The target is a GIY-YIG domain-containing protein from Bacteria candidate phyla.

Target sequence: MEEQIYAVYIMTNFENTTLYTGFSSQLKQRIWQHKQKLVPGFTQKYNLTKLVYFEVGDDYDSTLAREKQIKAGSRADKIKLIESKNPKWLDFYDEL

Starting minibinder: QDVIITEKNMHLFVKALDRQQRKDPDVNTDAILDFLGKVFFPKGGKHKPVSISEVIKRAEKKLSKKNLKVLKKALKEFEKEVKEENQ

Backbone model:
Amino acid sequence: MEEQIYAVYIMTNFENTTLYTGFSSQLKQRIWQHKQKLVPGFTQKYNLTKLVYFEVGDDYDSTLAREKQIKAGSRADKIKLIESKNPKWLDFYDEL
Amino acid sequence: QDVIITEKNMHLFVKALDRQQRKDPDVNTDAILDFLGKVFFPKGGKHKPVSISEVIKRAEKKLSKKNLKVLKKALKEFEKEVKEENQ
């Protein structure tokens, strides 16, 4: 049985103004879906083009709890988290 | 005059919201986006037109005072831009 990997991620637009936190068991595919505007709902309006942060885990409950924790944070909290590992705000998608 | 947010003018609202959010370090962007998703796409489908007044009424029940303040500023800017286009 293959070990399942889960991810918490933050997407943003080109201007780094809108931050969206999500959770996925298929990170690369989910980010591709965002880039293609295939994720239904209001986020399609925001051109979420860059993956600027992610964390991986092998435990569903703890990784989901982490997503909820990050999602509850202020804009400043999310920026601090992003810049702790990605001070240049690069798109990590090509590294997946 | 209660302006309606429609699919045609949504881009003006999105731009206004982006401008206001980047000015406020305390705003929770996920909370506002999740709220707006429920307002405009209640069944996960196509956009539902909603008035500015209705958005504010619902936001007063769901959003913190800090997030509500940011949303209201964005709606005021959006309303101004829509009215200027109609002149």
């Amino acid at each position: 049985m293959e070990e399942q990997i889960y991810a918490v991620y933050i997407m943003t637009n080109f201007e780094n103004t809108t931050l969206y936190t999500g959770f996925s068991s298929q990170l690369k595919q989910r980010i591709w879906q965002h880039k293609q505007k295939l994720v239904p709902g209001f986020t399609q309006k925001y051109n979420l083009t860059k993956l600027v942060y992610f964390e991986v885990g092998d435990d569903y409950d703890s990784t989901l709890a982490r997503e909820k924790q990050i999602k509850a944070g202020s804009r400043a909290d999310k920026i601090k988290l992003i810049e702790s590992k990605n001070p240049k705000w690069l798109d990590f998608y090509d590294e997946l | 005059q209660d302006v309606i947010i429609t699919e045609k003018n949504m881009h003006l609202f999105v731009k206004a919201l982006d401008r206001q959010q980047r000015k406020d370090p305390d705003v929770n962007t996920d909370a506002i986006l999740d709220f707006l998703g429920k307002v405009f796409f209640p069944k996960g489908g196509k956009h539902k037109p909603v008035s500015i007044s209705e958005v504010i009424k619902r936001a007063e029940k769901k959003l913190s005072k800090k997030n509500l303040k940011v949303l209201k500023k964005a709606l005021k800017e959006f309303e101004k831009e829509v009215k200027e286009e109609n002149q």

Every structure and outcome here is a computer prediction, with nothing measured in the lab.

## Variant 1

Q: How do the binder mutations F13L, D24E and G37K compare with the starting design? In helix 1, F13 packs against target F42; loop residue D24 grazes target R75, and G37 in helix 2 grazes F42.

A: The variant ranks lower, so the start remains the incumbent. L13 has no steady contact, E24 and K37 stay peripheral, and binder M10 leaves target K45. Thinner hydrophobic cover over F42 may contribute.

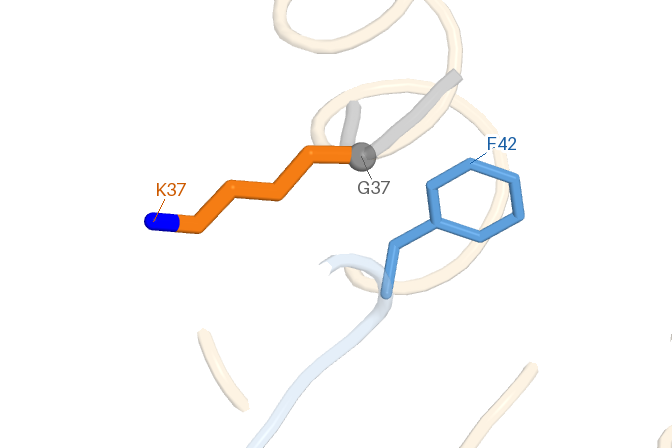
G37K near target F42, with the old side chain gray, the new one orange and the target blue. Here and below, any dashes link polar atoms that lie close in one sampled model; the description keeps to bonds found in a majority of the models.

## Variant 2

Q: What about L17N with L36F? L17 in helix 1 brushes target Y46, while L36 in helix 2 rests on target F42.

A: The variant ranks far lower and cannot be docked reliably, so it is dropped. Asparagine may be too polar for this aromatic patch, or phenylalanine too bulky.

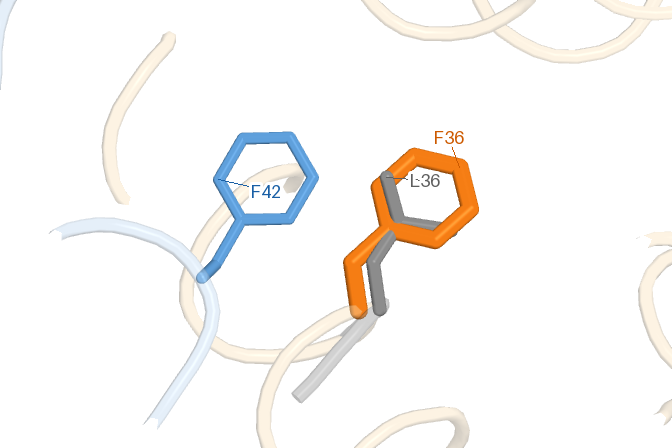
L36F beside target F42.

## Variant 3

Q: What happens with D24E and L36V, where D24 skims target R75 and L36 lies against target F42?

A: This is expected to be a weaker binder and is not kept. V36 still meets F42, and helix 1 gains contacts with target T17 and Y46, so the contacts do not explain the decline.

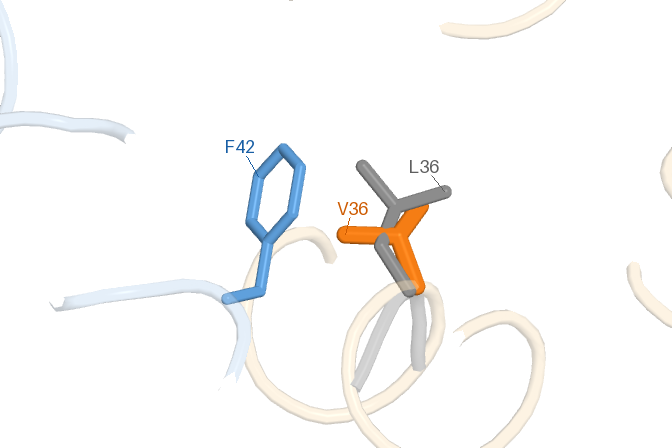
L36V beside target F42.

## Variant 4

Q: How do R22A and D30E fare? R22 in helix 1 leans on target T17. D30 in helix 2 packs among target Y20, T21, K71 and K78, hydrogen-bonding to T21 and forming a salt bridge with K78.

A: They are predicted to be very damaging, leaving no trustworthy binding pose, and the incumbent stands. Glutamate keeps the charge but may overreach a site fitted to aspartate; losing R22 could also matter.

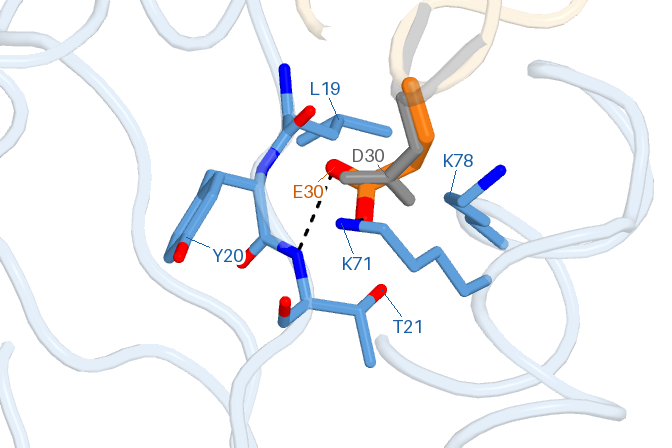
D30E among target L19, Y20, T21, K71 and K78.

## Variant 5

Q: What do E7D and L33I do? E7 in helix 1 forms a salt bridge with target K45, and L33 in helix 2 contacts target F42 and Y46.

A: The pair is computed to be favorable and becomes the incumbent. D7 keeps the salt bridge, I33 packs on target Y20 and Y46, and binder D18 gains a hydrogen bond to the target T18 backbone. Branched isoleucine may fit these rings better, though neither mutation is tested alone.

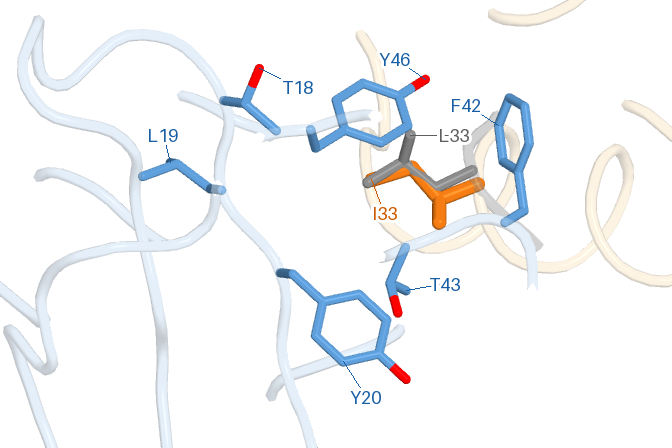
L33I among target T18, L19, Y20, F42, T43 and Y46.

## Variant 6

Q: What follows from T29M and D30T? In helix 2, T29 hydrogen-bonds to the target L19 backbone, and D30 links target T21 and K78.

A: The variant ranks far lower, with no dependable pose, and is discarded. Methionine lacks threonine's hydroxyl and threonine lacks aspartate's charge, probably undoing a polar anchor.

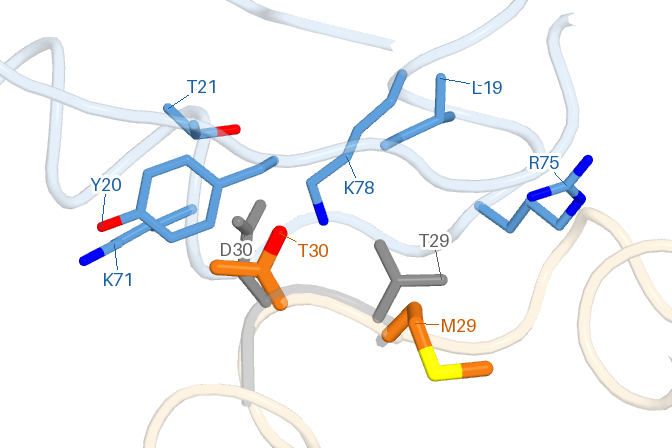
D30T and T29M, laid onto the earlier design's pose, near target L19, Y20, T21, K71, R75 and K78.

## Variant 7

Q: And D7Y, R22N and D34P? D7 pairs with target K45, R22 touches target T17, and D34 in helix 2 pairs with target K71.

A: A much weaker binder is expected, and no convincing complex emerges. The incumbent stays. The acidic partners of both lysines disappear, and proline may also distort the helix.

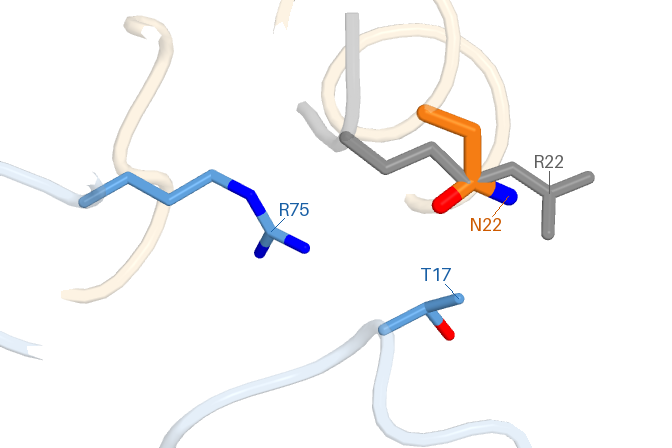
R22N, laid onto the earlier design's pose, near target T17 and R75.

## Variant 8

Q: How do K8E, Q21I and L36V compare? In helix 1, K8 has no steady contact and Q21 grazes target R75; L36 sits on target F42.

A: They are predicted to be advantageous, and all carry forward. E8 stays off the interface, I21 lightly touches target T17, T18, Y46 and R75, and V36 keeps F42. Binder F13 and L17 gain packing on F42, and L17 on Y46, although D18 loses its bond to the T18 backbone. Helix 1 may sit more snugly. L36V also appears in a lower-ranked variant, so its own effect is unclear.

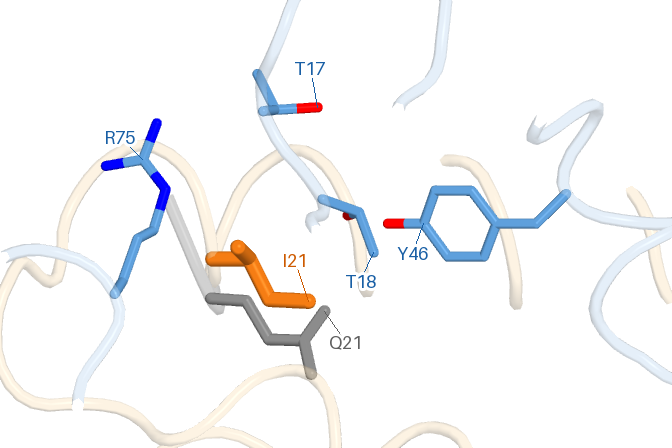
Q21I near target T17, T18, Y46 and R75.

## Variant 9

Q: What comes of P25V, D34F and V36W? The backbone of loop residue P25 hydrogen-bonds with target R75 and A76, D34 pairs with target K71, and V36 meets target F42.

A: The set is computed to be strongly unfavorable, has no reliable pose and is dropped. A looser loop, a lost salt bridge or crowding by tryptophan could each be responsible.

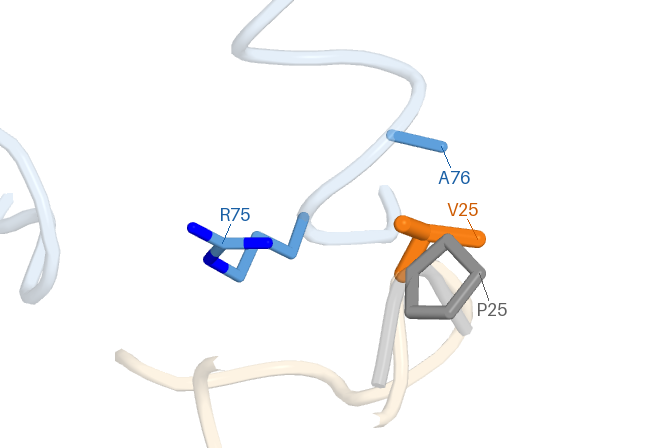
P25V beside target R75 and A76.

## Variant 10

Q: What about L17F and R22K? L17 now packs against target F42 and Y46, and R22 against target T17.

A: The variant ranks far below the incumbent. F17 keeps only Y46, while K22 still meets T17. Binder I21 gains packing on target T17 and T18, but D18 loses hydrogen bonds to target N13 and Y46. The larger ring may shift helix 1.

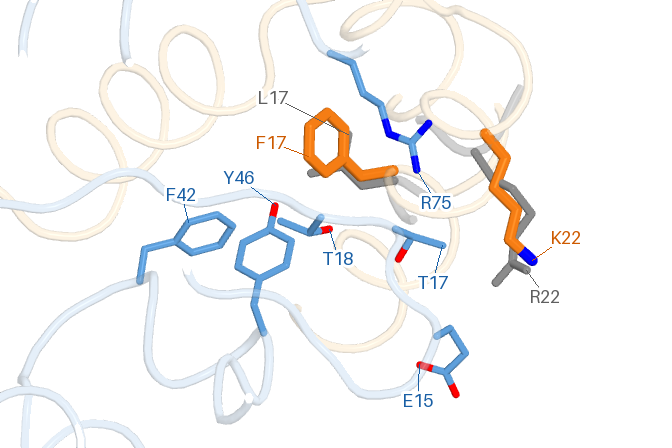
L17F and R22K near target E15, T17, T18, F42, Y46 and R75.

## Variant 11

Q: How do R22V and N28P fare? R22 touches target T17, while loop residue N28 hydrogen-bonds to target K78 and the backbone of K71 and A72.

A: They are predicted to be severely damaging and are not kept. V22 retains T17, but P28 merely skims target K71 through S74, and binder V27 stops packing on target R75. Proline cannot donate hydrogen bonds, which likely loosens the loop's hold.

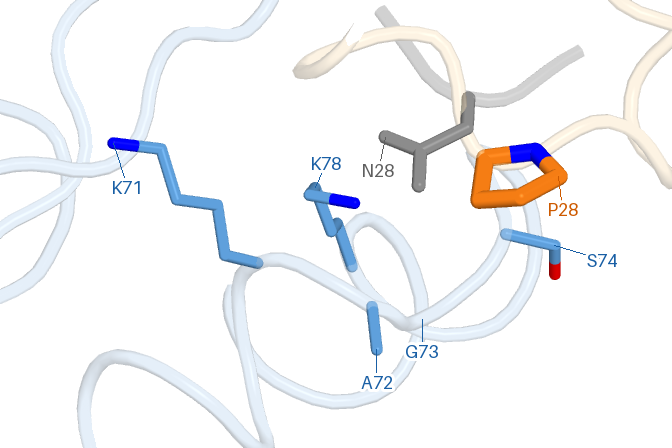
N28P near target K71, A72, G73, S74 and K78.

## Variant 12

Q: What happens with H47Q and P49A, at binder loop positions without steady target contacts?

A: The variant ranks higher and becomes the incumbent. Q47 only brushes target K45 and A49 makes no lasting contact, so the interface offers little explanation.

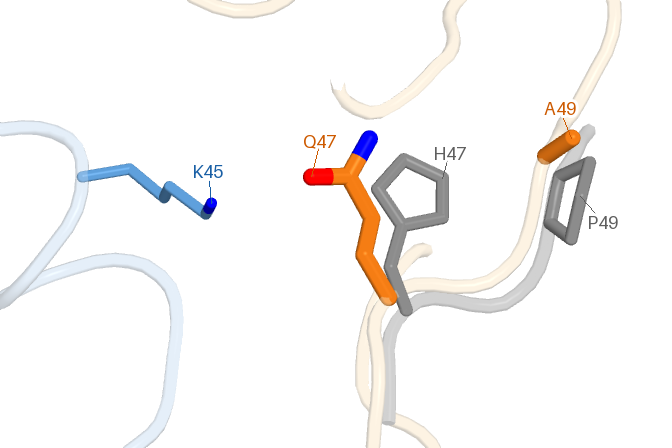
H47Q and P49A, with target K45.

## Variant 13

Q: What do N28F and Q47H do? N28 hydrogen-bonds to target K71, A72 and K78, and Q47 grazes target K45.

A: This is expected to be a far weaker binder, so the incumbent holds. F28 rests on target G73 and S74, and H47 has no steady contact. Binder D34 gains a hydrogen bond to target Y20, but P25 loses its bond to R75, and D30 its packing on K78. Nonpolar bulk seems a poor substitute for asparagine's amide, though undoing H47Q may contribute.

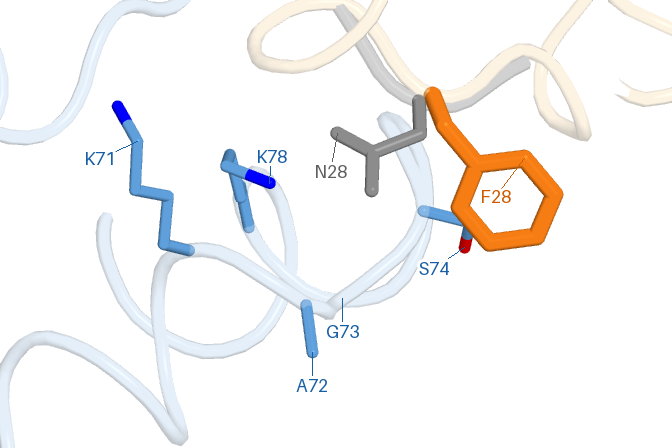
N28F near target K71, A72, G73, S74 and K78.

## Variant 14

Q: And R22M with V27L? R22 now only skims target E15, T17 and R75. Loop residue V27 packs on R75 and shares a backbone hydrogen bond with it.

A: The pair is computed to be highly unfavorable and is discarded. M22 packs on T17; L27 keeps the backbone bond but loses the packing. Binder D18 and D34 gain hydrogen bonds, while N28 loses its bond to target K78. Leucine may unsettle the loop, though every R22 replacement so far also accompanies a large drop.

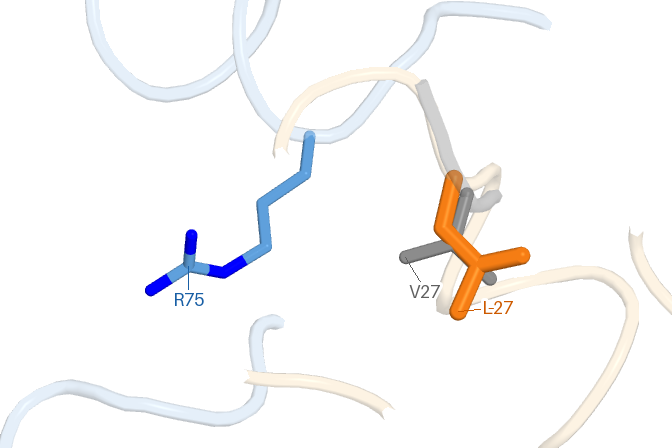
V27L beside target R75.

## Variant 15

Q: What follows from D24I and T29Q? D24 grazes target R75; T29 nestles against target T18 and R75 and hydrogen-bonds to the L19 backbone.

A: The variant ranks far lower, lacks a credible pose and is dropped. Like methionine, glutamine may be too long for threonine's niche, though D24I could share the blame.

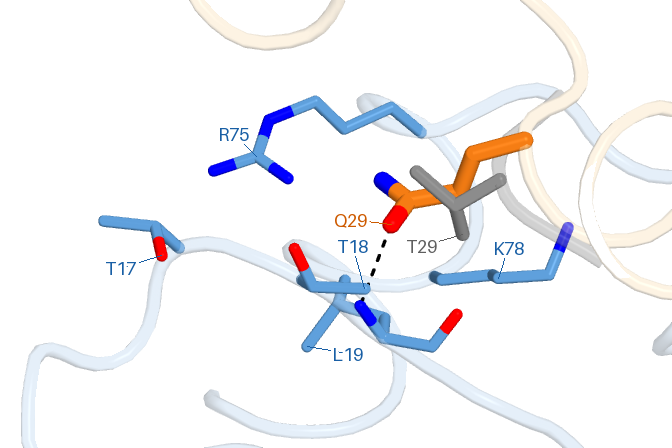
T29Q near target T17, T18, L19, R75 and K78.

## Variant 16

Q: How do the loop mutations F41Y and G44I compare? Binder F41 lies against target G41, F42 and K45, and binder G44 brushes target P40.

A: They are predicted to be tolerated, ranking about level, and the incumbent stays. Y41 keeps G41 and F42, and I44 still only brushes P40. Packing on K45 is lost at binder positions 41 and 14, but this edge appears forgiving.

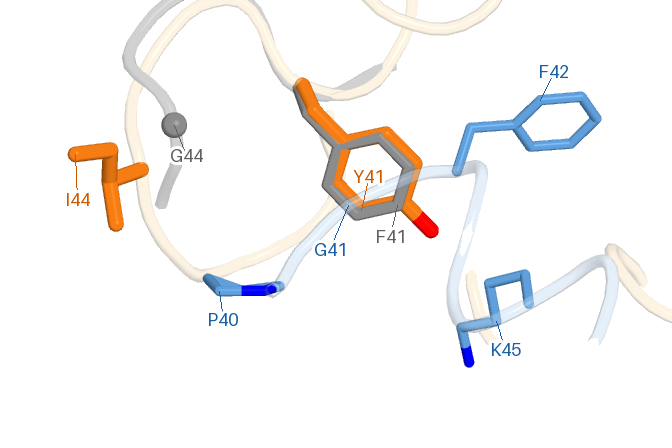
F41Y and G44I near target P40, G41, F42 and K45.

## Variant 17

Q: What about L17V and I21V? L17 contacts target F42 and Y46, and I21 now packs on target T17.

A: A weaker binder is expected, so neither is kept. V17 reaches only Y46, and V21 makes just glancing contacts. Binder D18 gains a hydrogen bond to target T18 but loses those to Y46. The shorter side chains probably underfill the interface.

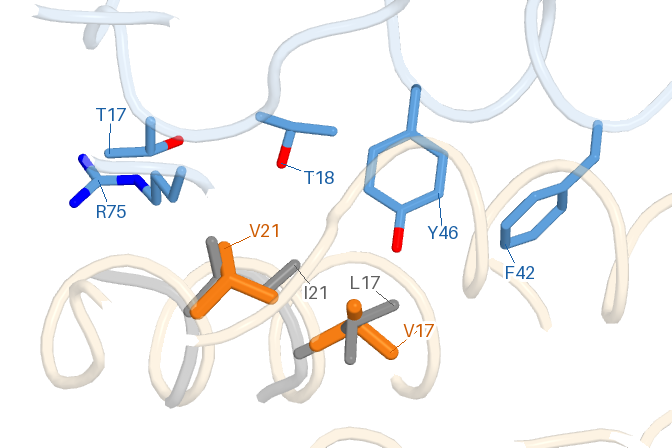
I21V and L17V near target T17, T18, F42, Y46 and R75.

## The best design

Variant 12 is the best overall, ranking far above the start with a confidently predicted interface. It carries E7D, K8E, Q21I, L33I, L36V, H47Q and P49A.

Final sequence: QDVIITDENMHLFVKALDRQIRKDPDVNTDAIIDFVGKVFFPKGGKQKAVSISEVIKRAEKKLSKKNLKVLKKALKEFEKEVKEENQ

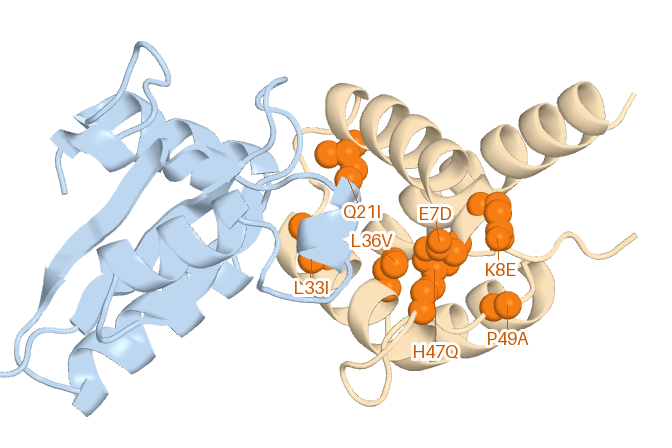
The final complex, with the target pale blue, the binder pale orange and side chains that differ from the start as orange spheres.

## What this target wants

The predictions favor hydrophobic cover for target F42 and Y46, supplied by binder M10, F13, V14, L17, I33, V36 and F41. Size appears to matter: leucine suits position 17, isoleucine 21 and 33, and a modest aliphatic side chain 36, while 41 accepts either aromatic tried.

They also favor a precise polar anchor: backbone bonds from binder P25 and V27 to target R75, N28's amide at target K71 and A72, T29's hydroxyl at target L19, and D30's short acid at target T21, K71 and K78. Binder D7 and D34 pair with target K45 and K71, and D18 hydrogen-bonds to target N13, T17 and Y46.

Since mutations come in groups, individual blame is uncertain. Still, the predictions argue against changing binder positions 27 to 30, replacing R22, removing the acids that face lysines, or putting large rings at 17 and 36.